# Editing a minibinder against Holliday junction resolvase

Holliday junction resolvase target: MFSNKKGYRVERKIRLMLSESGWHVIRSGGSLGEYDLIAFKRKKCVFFQVKSTSKKSLYYYGYSKPSFFGFPFLLVVDFGYGNIRILKPKKRVRSTEGEKFKEYLRKNT

Starting binder: NKKVFERLRKIAKEMIKAVAKDVKNPKLRKEFLRRAGKHLDKFVRGTKKAGGKTEATKKAFKNFLKDLAAVIEEIMELDRKA

This is the structural model for those sequences.
């Protein structure tokens, strides 16, 4: 139950965090609905779906495979209060699961 | 499958256009478009050579993404210095 305004702001935040870490980020553009962002760094390519929730868990029913066209597909979930998680897609994502997004960015510098 | 090919070709064109908008230097933008365009042409030819089959098309697109990532890295580094 989130407005497009909140989803847009979260997606923009994630995009800016990626850009500040040296990724070149492209928004989906609407041709495929499986991902929100494509990012490139050091010849790597990663597809991201961005979600947010005020709840302790996110139920995810989107694209569920860990890869897209042979490149990683990762779910980024903003649980609020600075708690942003990244992980391979799964149906239920608790706020304590996955890797902290800032650590993911640091490891991929 | 022709549907998969056309969707991926459209996505590839959109990616190239989006990156080009981020290149500040006009000369580097033109060079990016030239090099990325060659990789797009290779994707199209690779798919035709394989008869348009879905798995071959996906493989060609994976290679396109690898090539595109390399061009982005090179051009953006030069654009940053210019």
């Amino acid at each position: 139950m989130f407005s497009n305004k909140k989803g847009y702001r979260v997606e923009r935040k994630i995009r800016l965090m990626l850009s500040e870490s040296g990724w070149h980020v492209i928004r989906s553009g609407g041709s495929l609905g499986e991902y929100d962002l494509i990012a490139f760094k050091r010849k790597k390519c990663v597809f991201f779906q961005v979600k947010s929730t005020s709840k302790k868990s996110l139920y995810y029913y989107g694209y569920s495979k860990p890869s897209f066209f042979g490149f990683p597909f990762l779910l980024v979930v903003d649980f609020g209060y600075g708690n942003i998680r990244i992980l391979k897609p799964k149906k239920r994502v608790r706020s304590t699961e996955g890797e902290k997004f800032k650590e993911y960015l640091r490891k991929n510098t | 499958n022709k549907k998969v090919f056309e969707r991926l070709r459209k996505i590839a064109k959109e990616m190239i256009k989006a990156v080009a908008k981020d290149v500040k230097n006009p000369k580097l933008r033109k060079e990016f478009l030239r090099r990325a365009g060659k990789h797009l042409d290779k994707f199209v030819r690779g798919t035709k050579k394989a008869g348009g089959k879905t798995e071959a098309t996906k493989k060609a697109f994976k290679n396109f993404l690898k090539d595109l990532a390399a061009v982005i890295e090179e051009i953006m580094e030069l654009d940053r210095k210019a």

All structures here are modelled, so every effect on binding is a prediction rather than a measurement.

## 1. Binder positions 40 and 69

Binder Leu40, in helix 2, has no steady target contact; Ala69, in helix 3, rests on target Phe40 and Lys43. Do p.Leu40Phe and p.Ala69Ser improve predicted affinity?

Yes, and this becomes the running best. Ser69 keeps both contacts and hydrogen-bonds to the target backbone at Arg42 and Lys44, while binder Arg7 gains a salt bridge to target Glu34. The binder's new phenylalanine makes no steady contact. A small hydroxyl plausibly suits this loop's backbone, though neither edit is isolated.

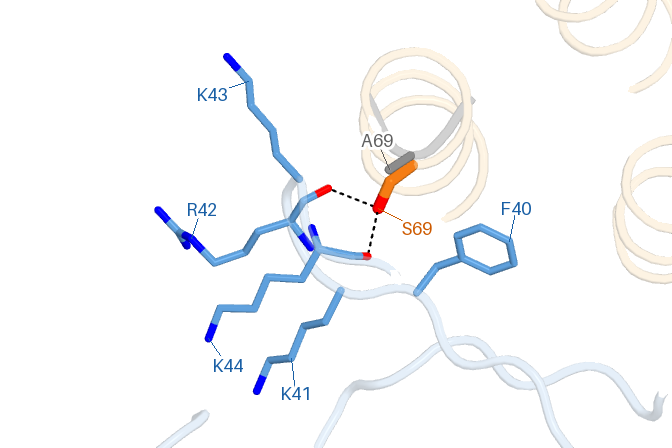
p.Ala69Ser beside target residues Phe40 to Lys44, with the old side chain gray, the new one orange and the target blue. These views use one predicted model apiece and draw its polar contacts as dashes; the text goes by what most predictions agree on, which may be fewer bonds.

## 2. Binder positions 16 and 65

Binder Ile16 has no steady contact; Leu65 sits against target Cys45, Phe47 and Phe71. With p.Ile16Val and p.Leu65Met, is modelled binding tighter or looser?

About the same, so the running best stands. Met65 trades target Phe47 for Phe40, suggesting that one hydrophobic fit replaces another.

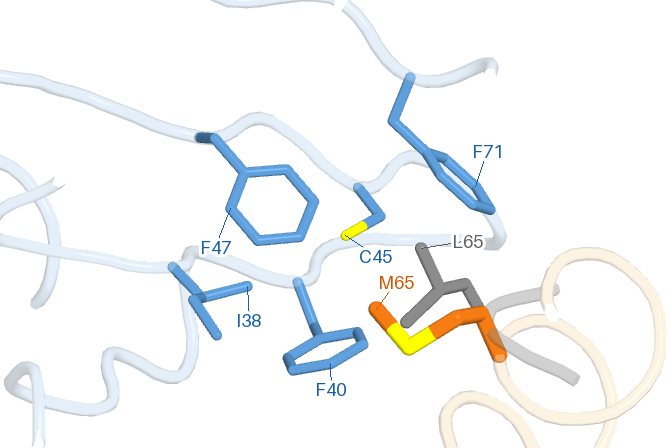
p.Leu65Met with target Ile38, Phe40, Cys45, Phe47 and Phe71.

## 3. Binder positions 72 and 73

Binder Ile72 touches target His24 and Phe40, and Glu73 lies against target Arg42. Is predicted binding stronger or weaker with p.Ile72Phe and p.Glu73Asp?

Much weaker. The binder shifts, Phe72 keeps only His24, and Asp73 hardly reaches Arg42. The ring may fit poorly, or the acid may be too short.

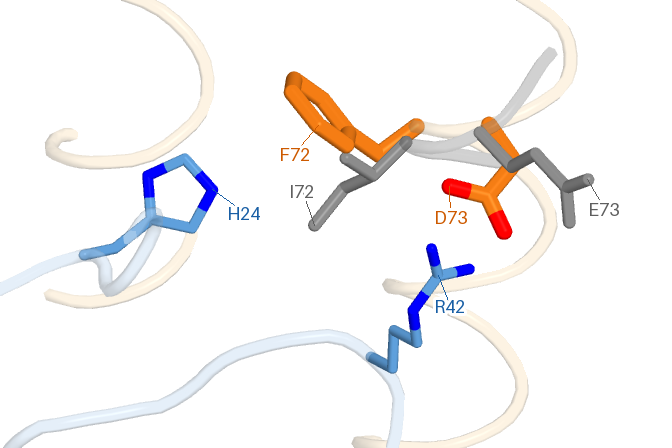
p.Ile72Phe and p.Glu73Asp near target His24 and Arg42, with the old binder overlaid on the new pose.

## 4. Binder positions 7 and 8

In helix 1, binder Arg7 pairs with target Glu34, and Leu8 touches target Phe69. Are p.Arg7Tyr and p.Leu8Ile neutral for binding?

No, they are predicted to be detrimental. Tyr7 touches target Leu32 and hydrogen-bonds to Glu34, while Ile8 retains Phe69. Losing the charge pair is a plausible cost.

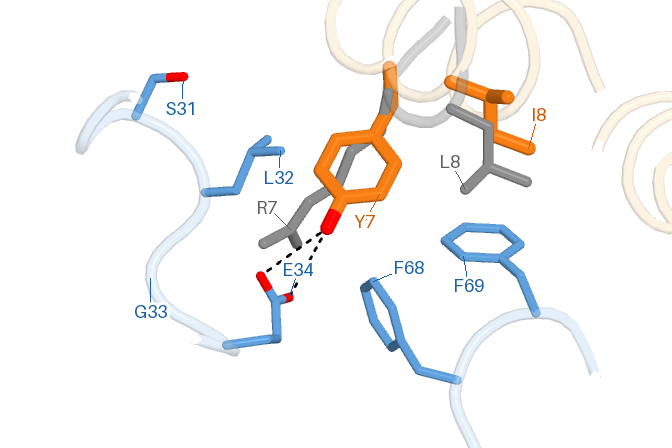
p.Arg7Tyr and p.Leu8Ile with target Leu32, Glu34, Phe68 and Phe69.

## 5. Binder positions 14 and 22

Binder Glu14 hydrogen-bonds to target Ser31; Asp22 rests on and hydrogen-bonds to target His24. Are p.Glu14Val and p.Asp22Glu positive, negative or null for affinity?

Strongly negative, by prediction. Neither new residue holds a contact. Valine's side chain cannot hydrogen-bond, and glutamate's extra carbon may misplace the acid.

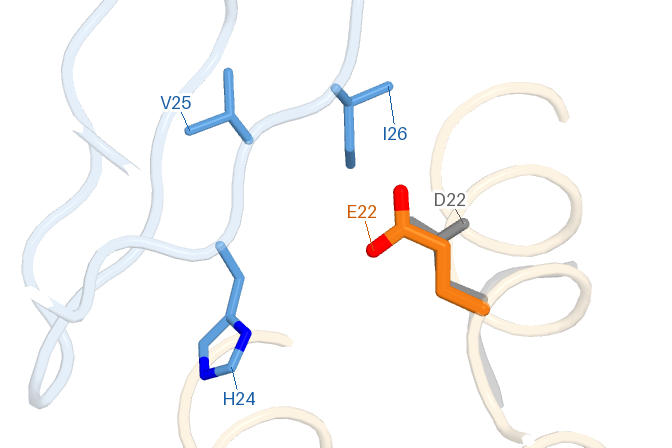
p.Asp22Glu beside target His24, Val25 and Ile26.

## 6. Binder positions 7, 15, 18 and 70

Binder Arg7 pairs with target Glu34. Met15 touches target Ile26, Ile38 and Phe47, Ala18 touches Ile26, and Ala70 grazes Arg42 and Lys43. With p.Arg7Lys, p.Met15Ala, p.Ala18Arg and p.Ala70Asp, does predicted binding go down?

No, it goes up, making this the running best. Lys7 keeps the salt bridge and adds target Leu32. Arg18 lies on Ile26 and hydrogen-bonds to the target's Arg27 backbone. Asp70 forms salt bridges with Arg42 and Lys43, and binder Glu74 also pairs with Arg42. Together these polar gains seem to outweigh Met15's lost packing.

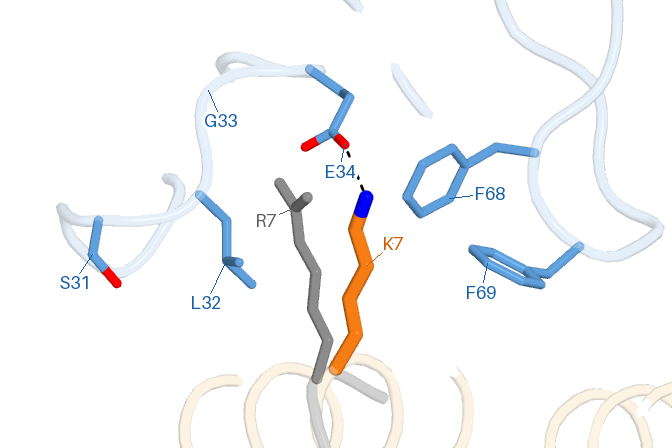
p.Arg7Lys with target Leu32, Glu34, Phe68 and Phe69.

## 7. Binder positions 18 and 19

Binder Arg18 holds target Ile26 and the Arg27 backbone; Val19 brushes target His24 and Ile26. Do p.Arg18Val and p.Val19Ala improve computed affinity?

No, it drops sharply. Both new residues only skim the target, and helix 3 loses contacts too. Shorter side chains probably leave helix 1 poorly anchored to this strand.

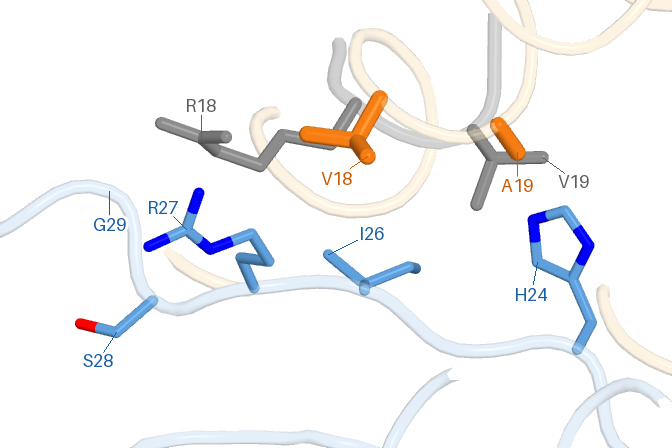
p.Arg18Val and p.Val19Ala near target His24, Ile26 and Arg27.

## 8. Binder positions 19 and 62

Binder Val19 lightly touches target His24 and Ile26, and Lys62 lies on target Phe71. Should p.Val19Tyr with p.Lys62Val bind more tightly or more loosely?

Far more loosely, the model predicts. Val62 keeps Phe71, and Tyr19 reaches target His24, Phe40 and the Val25 backbone. But the binder shifts, breaking hydrogen bonds from its Arg18 and Asp22. The bulky ring may displace its neighbours.

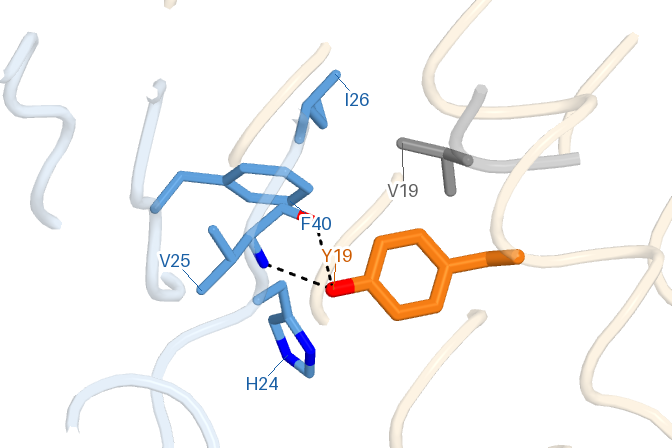
p.Val19Tyr with target His24, Val25, Ile26 and Phe40.

## 9. Binder positions 14 and 69

Binder Glu14 now lacks steady contacts; Ser69 touches target Phe40 and hydrogen-bonds to the Lys41 and Lys43 backbone. Is expected binding stronger or weaker with p.Glu14Arg and p.Ser69Glu?

Much weaker. Arg14 and Glu69 bond to the target backbone at Ser28 and Cys45 respectively, but serine's bonds disappear, along with binder Lys7's salt bridge and Arg18's hydrogen bond. Glutamate may be too long for serine's niche.

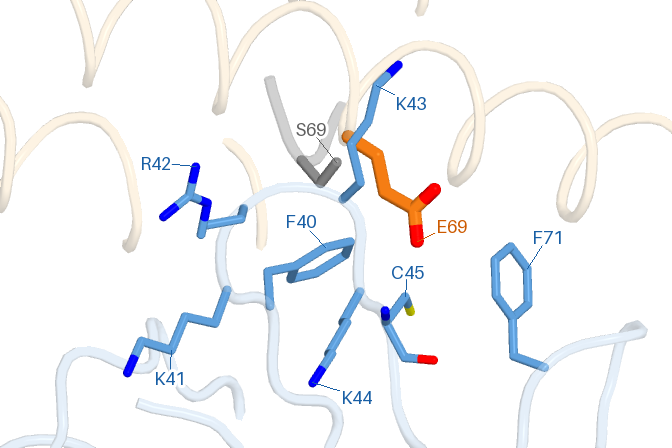
p.Ser69Glu with target Phe40 to Cys45 and Phe71.

## 10. Binder positions 18, 22, 62 and 69

Binder Arg18, Asp22 and Ser69 hydrogen-bond to target Arg27, His24 and the Lys41–Lys43 loop respectively; Lys62 touches target Phe71. Are p.Arg18Ala, p.Asp22Glu, p.Lys62Leu and p.Ser69Ala neutral together?

No, predicted binding suffers badly. Leu62 and Ala69 still touch target Phe71 and Phe40, but all those hydrogen bonds vanish and the binder moves. Packing alone apparently cannot hold it in place.

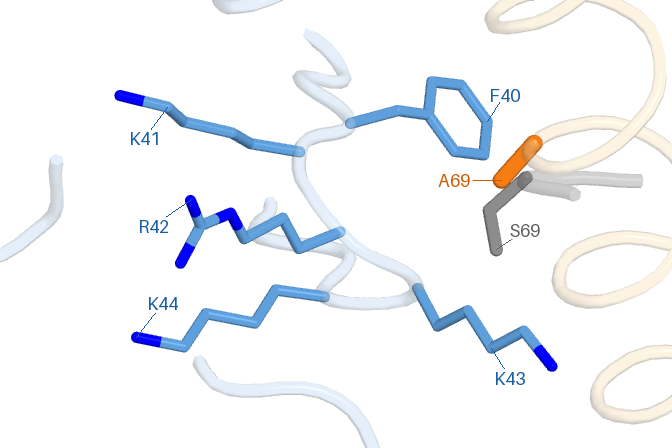
p.Ser69Ala beside target Phe40 to Lys44.

## 11. Binder positions 14 and 19

Binder Glu14 has no steady partner, and Val19 grazes target His24 and Ile26. How do p.Glu14Tyr and p.Val19Ala rate for predicted affinity?

Strongly negative. Tyr14 settles on target Ser28 and Gly29, while Ala19 keeps only faint contacts. Binder Arg18 loses its backbone bond, perhaps crowded by tyrosine, although p.Val19Ala could also be responsible.

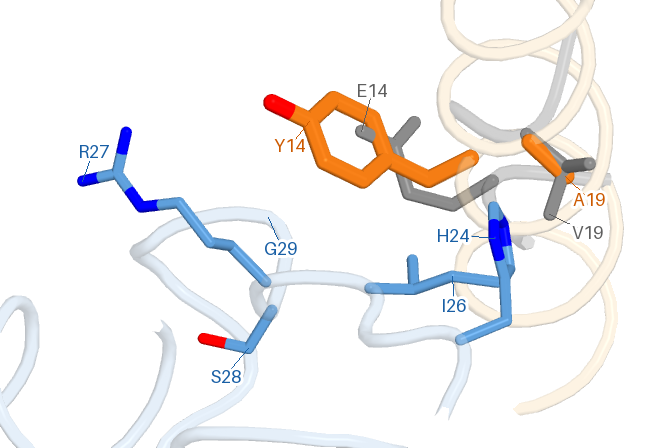
p.Glu14Tyr and p.Val19Ala near target His24, Ile26, Ser28 and Gly29.

## 12. Binder positions 8, 11, 70 and 72

Binder Leu8 touches target Phe69, Ile11 touches Leu32 and Phe68, Asp70 pairs with Arg42 and Lys43, and Ile72 touches His24 and Phe40. With p.Leu8Thr, p.Ile11Gly, p.Asp70Tyr and p.Ile72Arg, does modelled binding go down?

Yes, steeply. The binder adopts a different pose, with no steady contact from any edited residue. Removing three hydrophobic anchors and an acid probably leaves too little support.

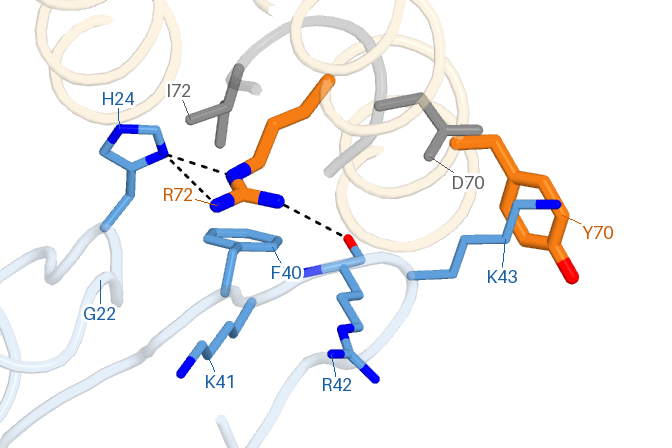
p.Ile72Arg and p.Asp70Tyr with target His24, Phe40, Arg42 and Lys43.

## 13. Binder positions 19 and 72

Binder Val19 brushes target His24 and Ile26, while Ile72 sits against His24 and Phe40. Do p.Val19Asn and p.Ile72Trp improve predicted affinity?

No, it falls a long way. The binder shifts, Asn19 only skims Ile26, and Trp72 finds no steady partner. As with phenylalanine, a ring may fit position 72 poorly.

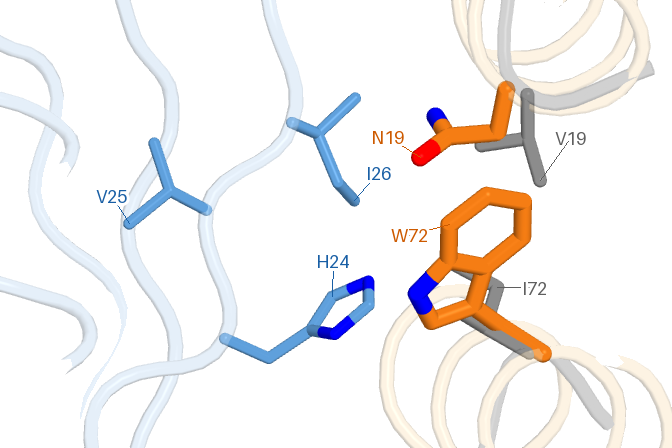
p.Val19Asn and p.Ile72Trp near target His24, Val25 and Ile26, with the old binder superposed on the new pose.

## 14. Binder positions 18 and 72

Binder Arg18 engages target Ile26 and Arg27; Ile72 engages His24 and Phe40. With p.Arg18Ile and p.Ile72Met, is binding tighter or looser?

It is predicted to be far looser. The binder cannot be placed reliably, so contacts offer no explanation. Isoleucine does lack arginine's side-chain hydrogen-bond donors.

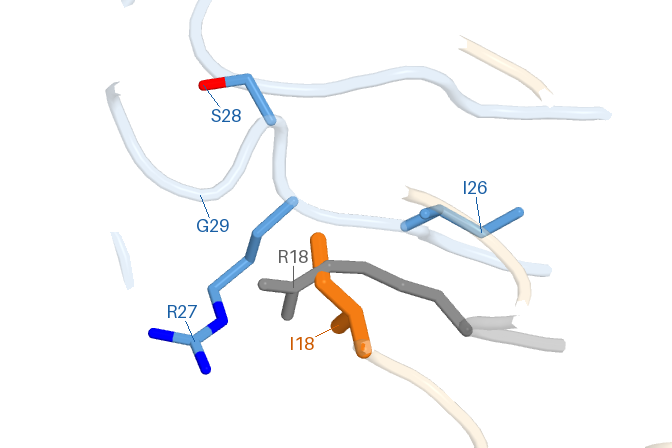
p.Arg18Ile with target Ile26, Arg27, Ser28 and Gly29.

## 15. Binder positions 12 and 65

Binder Ala12 has no steady contact; Leu65 now touches target Phe40, Phe47 and Phe71. Is computed binding stronger or weaker with p.Ala12Ser and p.Leu65Met?

Stronger, and this becomes the running best. Met65 exchanges target Phe47 for Ile38. Binder Lys66 gains target Phe71, and Glu73 bonds to the target's Arg42 backbone. Ser12 makes no steady contact. Methionine brought no gain in variant 2, so the benefit may depend on its surroundings, perhaps the smaller binder Ala15, or on Ser12.

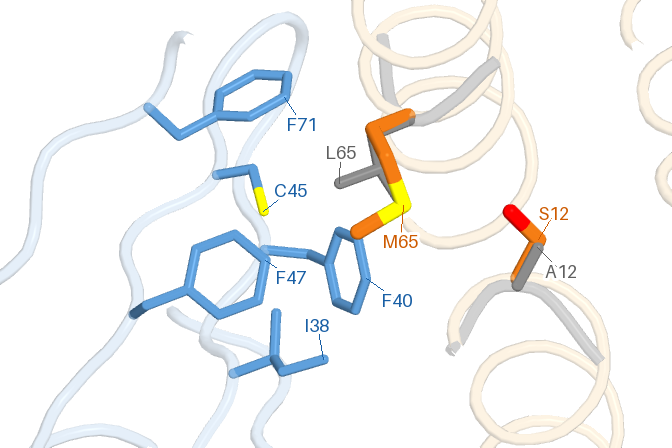
p.Leu65Met and p.Ala12Ser with target Ile38, Phe40, Phe47 and Phe71.

## 16. Binder positions 8 and 70

Binder Leu8 touches target Phe69; Asp70 holds target Lys43 through a salt bridge and a backbone hydrogen bond. Are p.Leu8Lys and p.Asp70Glu neutral?

No, they lower predicted affinity. Lys8 still touches Phe69, but Glu70 makes only a backbone-to-backbone bond with target Arg42. The longer acid may miss Lys43, and lysine may suit an aromatic patch less well than leucine.

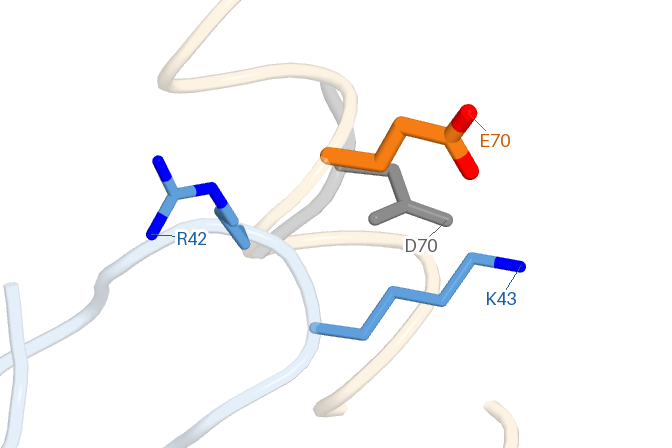
p.Asp70Glu beside target Arg42 and Lys43.

## 17. Binder positions 15, 22, 66 and 68

Binder Ala15 grazes target Ile26 and Phe40, Asp22 bonds to His24, Lys66 touches Phe71, and Leu68 touches Phe40. How do p.Ala15Val, p.Asp22Ala, p.Lys66Glu and p.Leu68Ile rate for affinity?

Negative, by prediction. Val15 and Ile68 rest on target Phe40 and Glu66 keeps Phe71, but Ala22 loses His24. Binder Glu73 swaps its Arg42 backbone bond for one to His24. Losing aspartate is a plausible, unisolated cause.

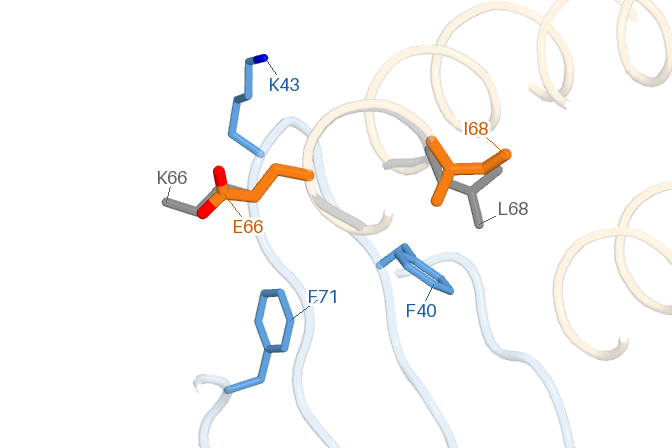
p.Lys66Glu and p.Leu68Ile with target Phe40, Lys43 and Phe71.

## What the predictions favor

Variant 15 is the overall best, carrying the edits of variants 1, 6 and 15. Its modelled interface is confident, and its predicted binding is far better than the starting binder's.

Final binder: NKKVFEKLRKISKEAIKRVAKDVKNPKLRKEFLRRAGKHFDKFVRGTKKAGGKTEATKKAFKNFMKDLSDVIEEIMELDRKA

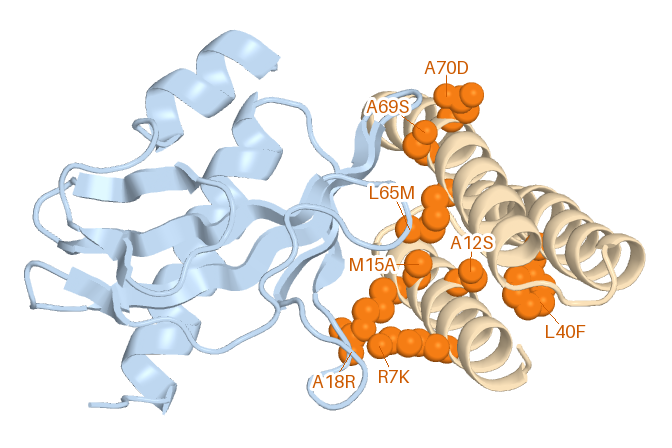
The final complex, with the target pale blue, the binder pale orange and side chains that differ from the start as orange spheres.

The predictions favor hydrophobic cover from binder helices 1 and 3. Binder Leu8, Ile11 and Phe61 meet the target's Phe68–Phe71 loop, helped by the long chains of Lys58, Lys62 and Lys66. Binder Met65, Leu68 and Ile72 cover target Phe40, while Arg18 and Val19 rest on target Ile26 and His24.

Around this core they favor well-fitted polar groups on the binder: a positive charge at 7 for target Glu34, aspartate at 22 for target His24, a small hydroxyl at 69 for the loop backbone, and Asp70, Glu73 and Glu74 for target Arg42 and Lys43.

They disfavor shortening binder Arg18, lengthening Asp22 or Asp70, and replacing Leu8, Glu14, Val19 or Ile72, particularly with rings at the last three. Because edits always came in groups, each of these preferences is an inference.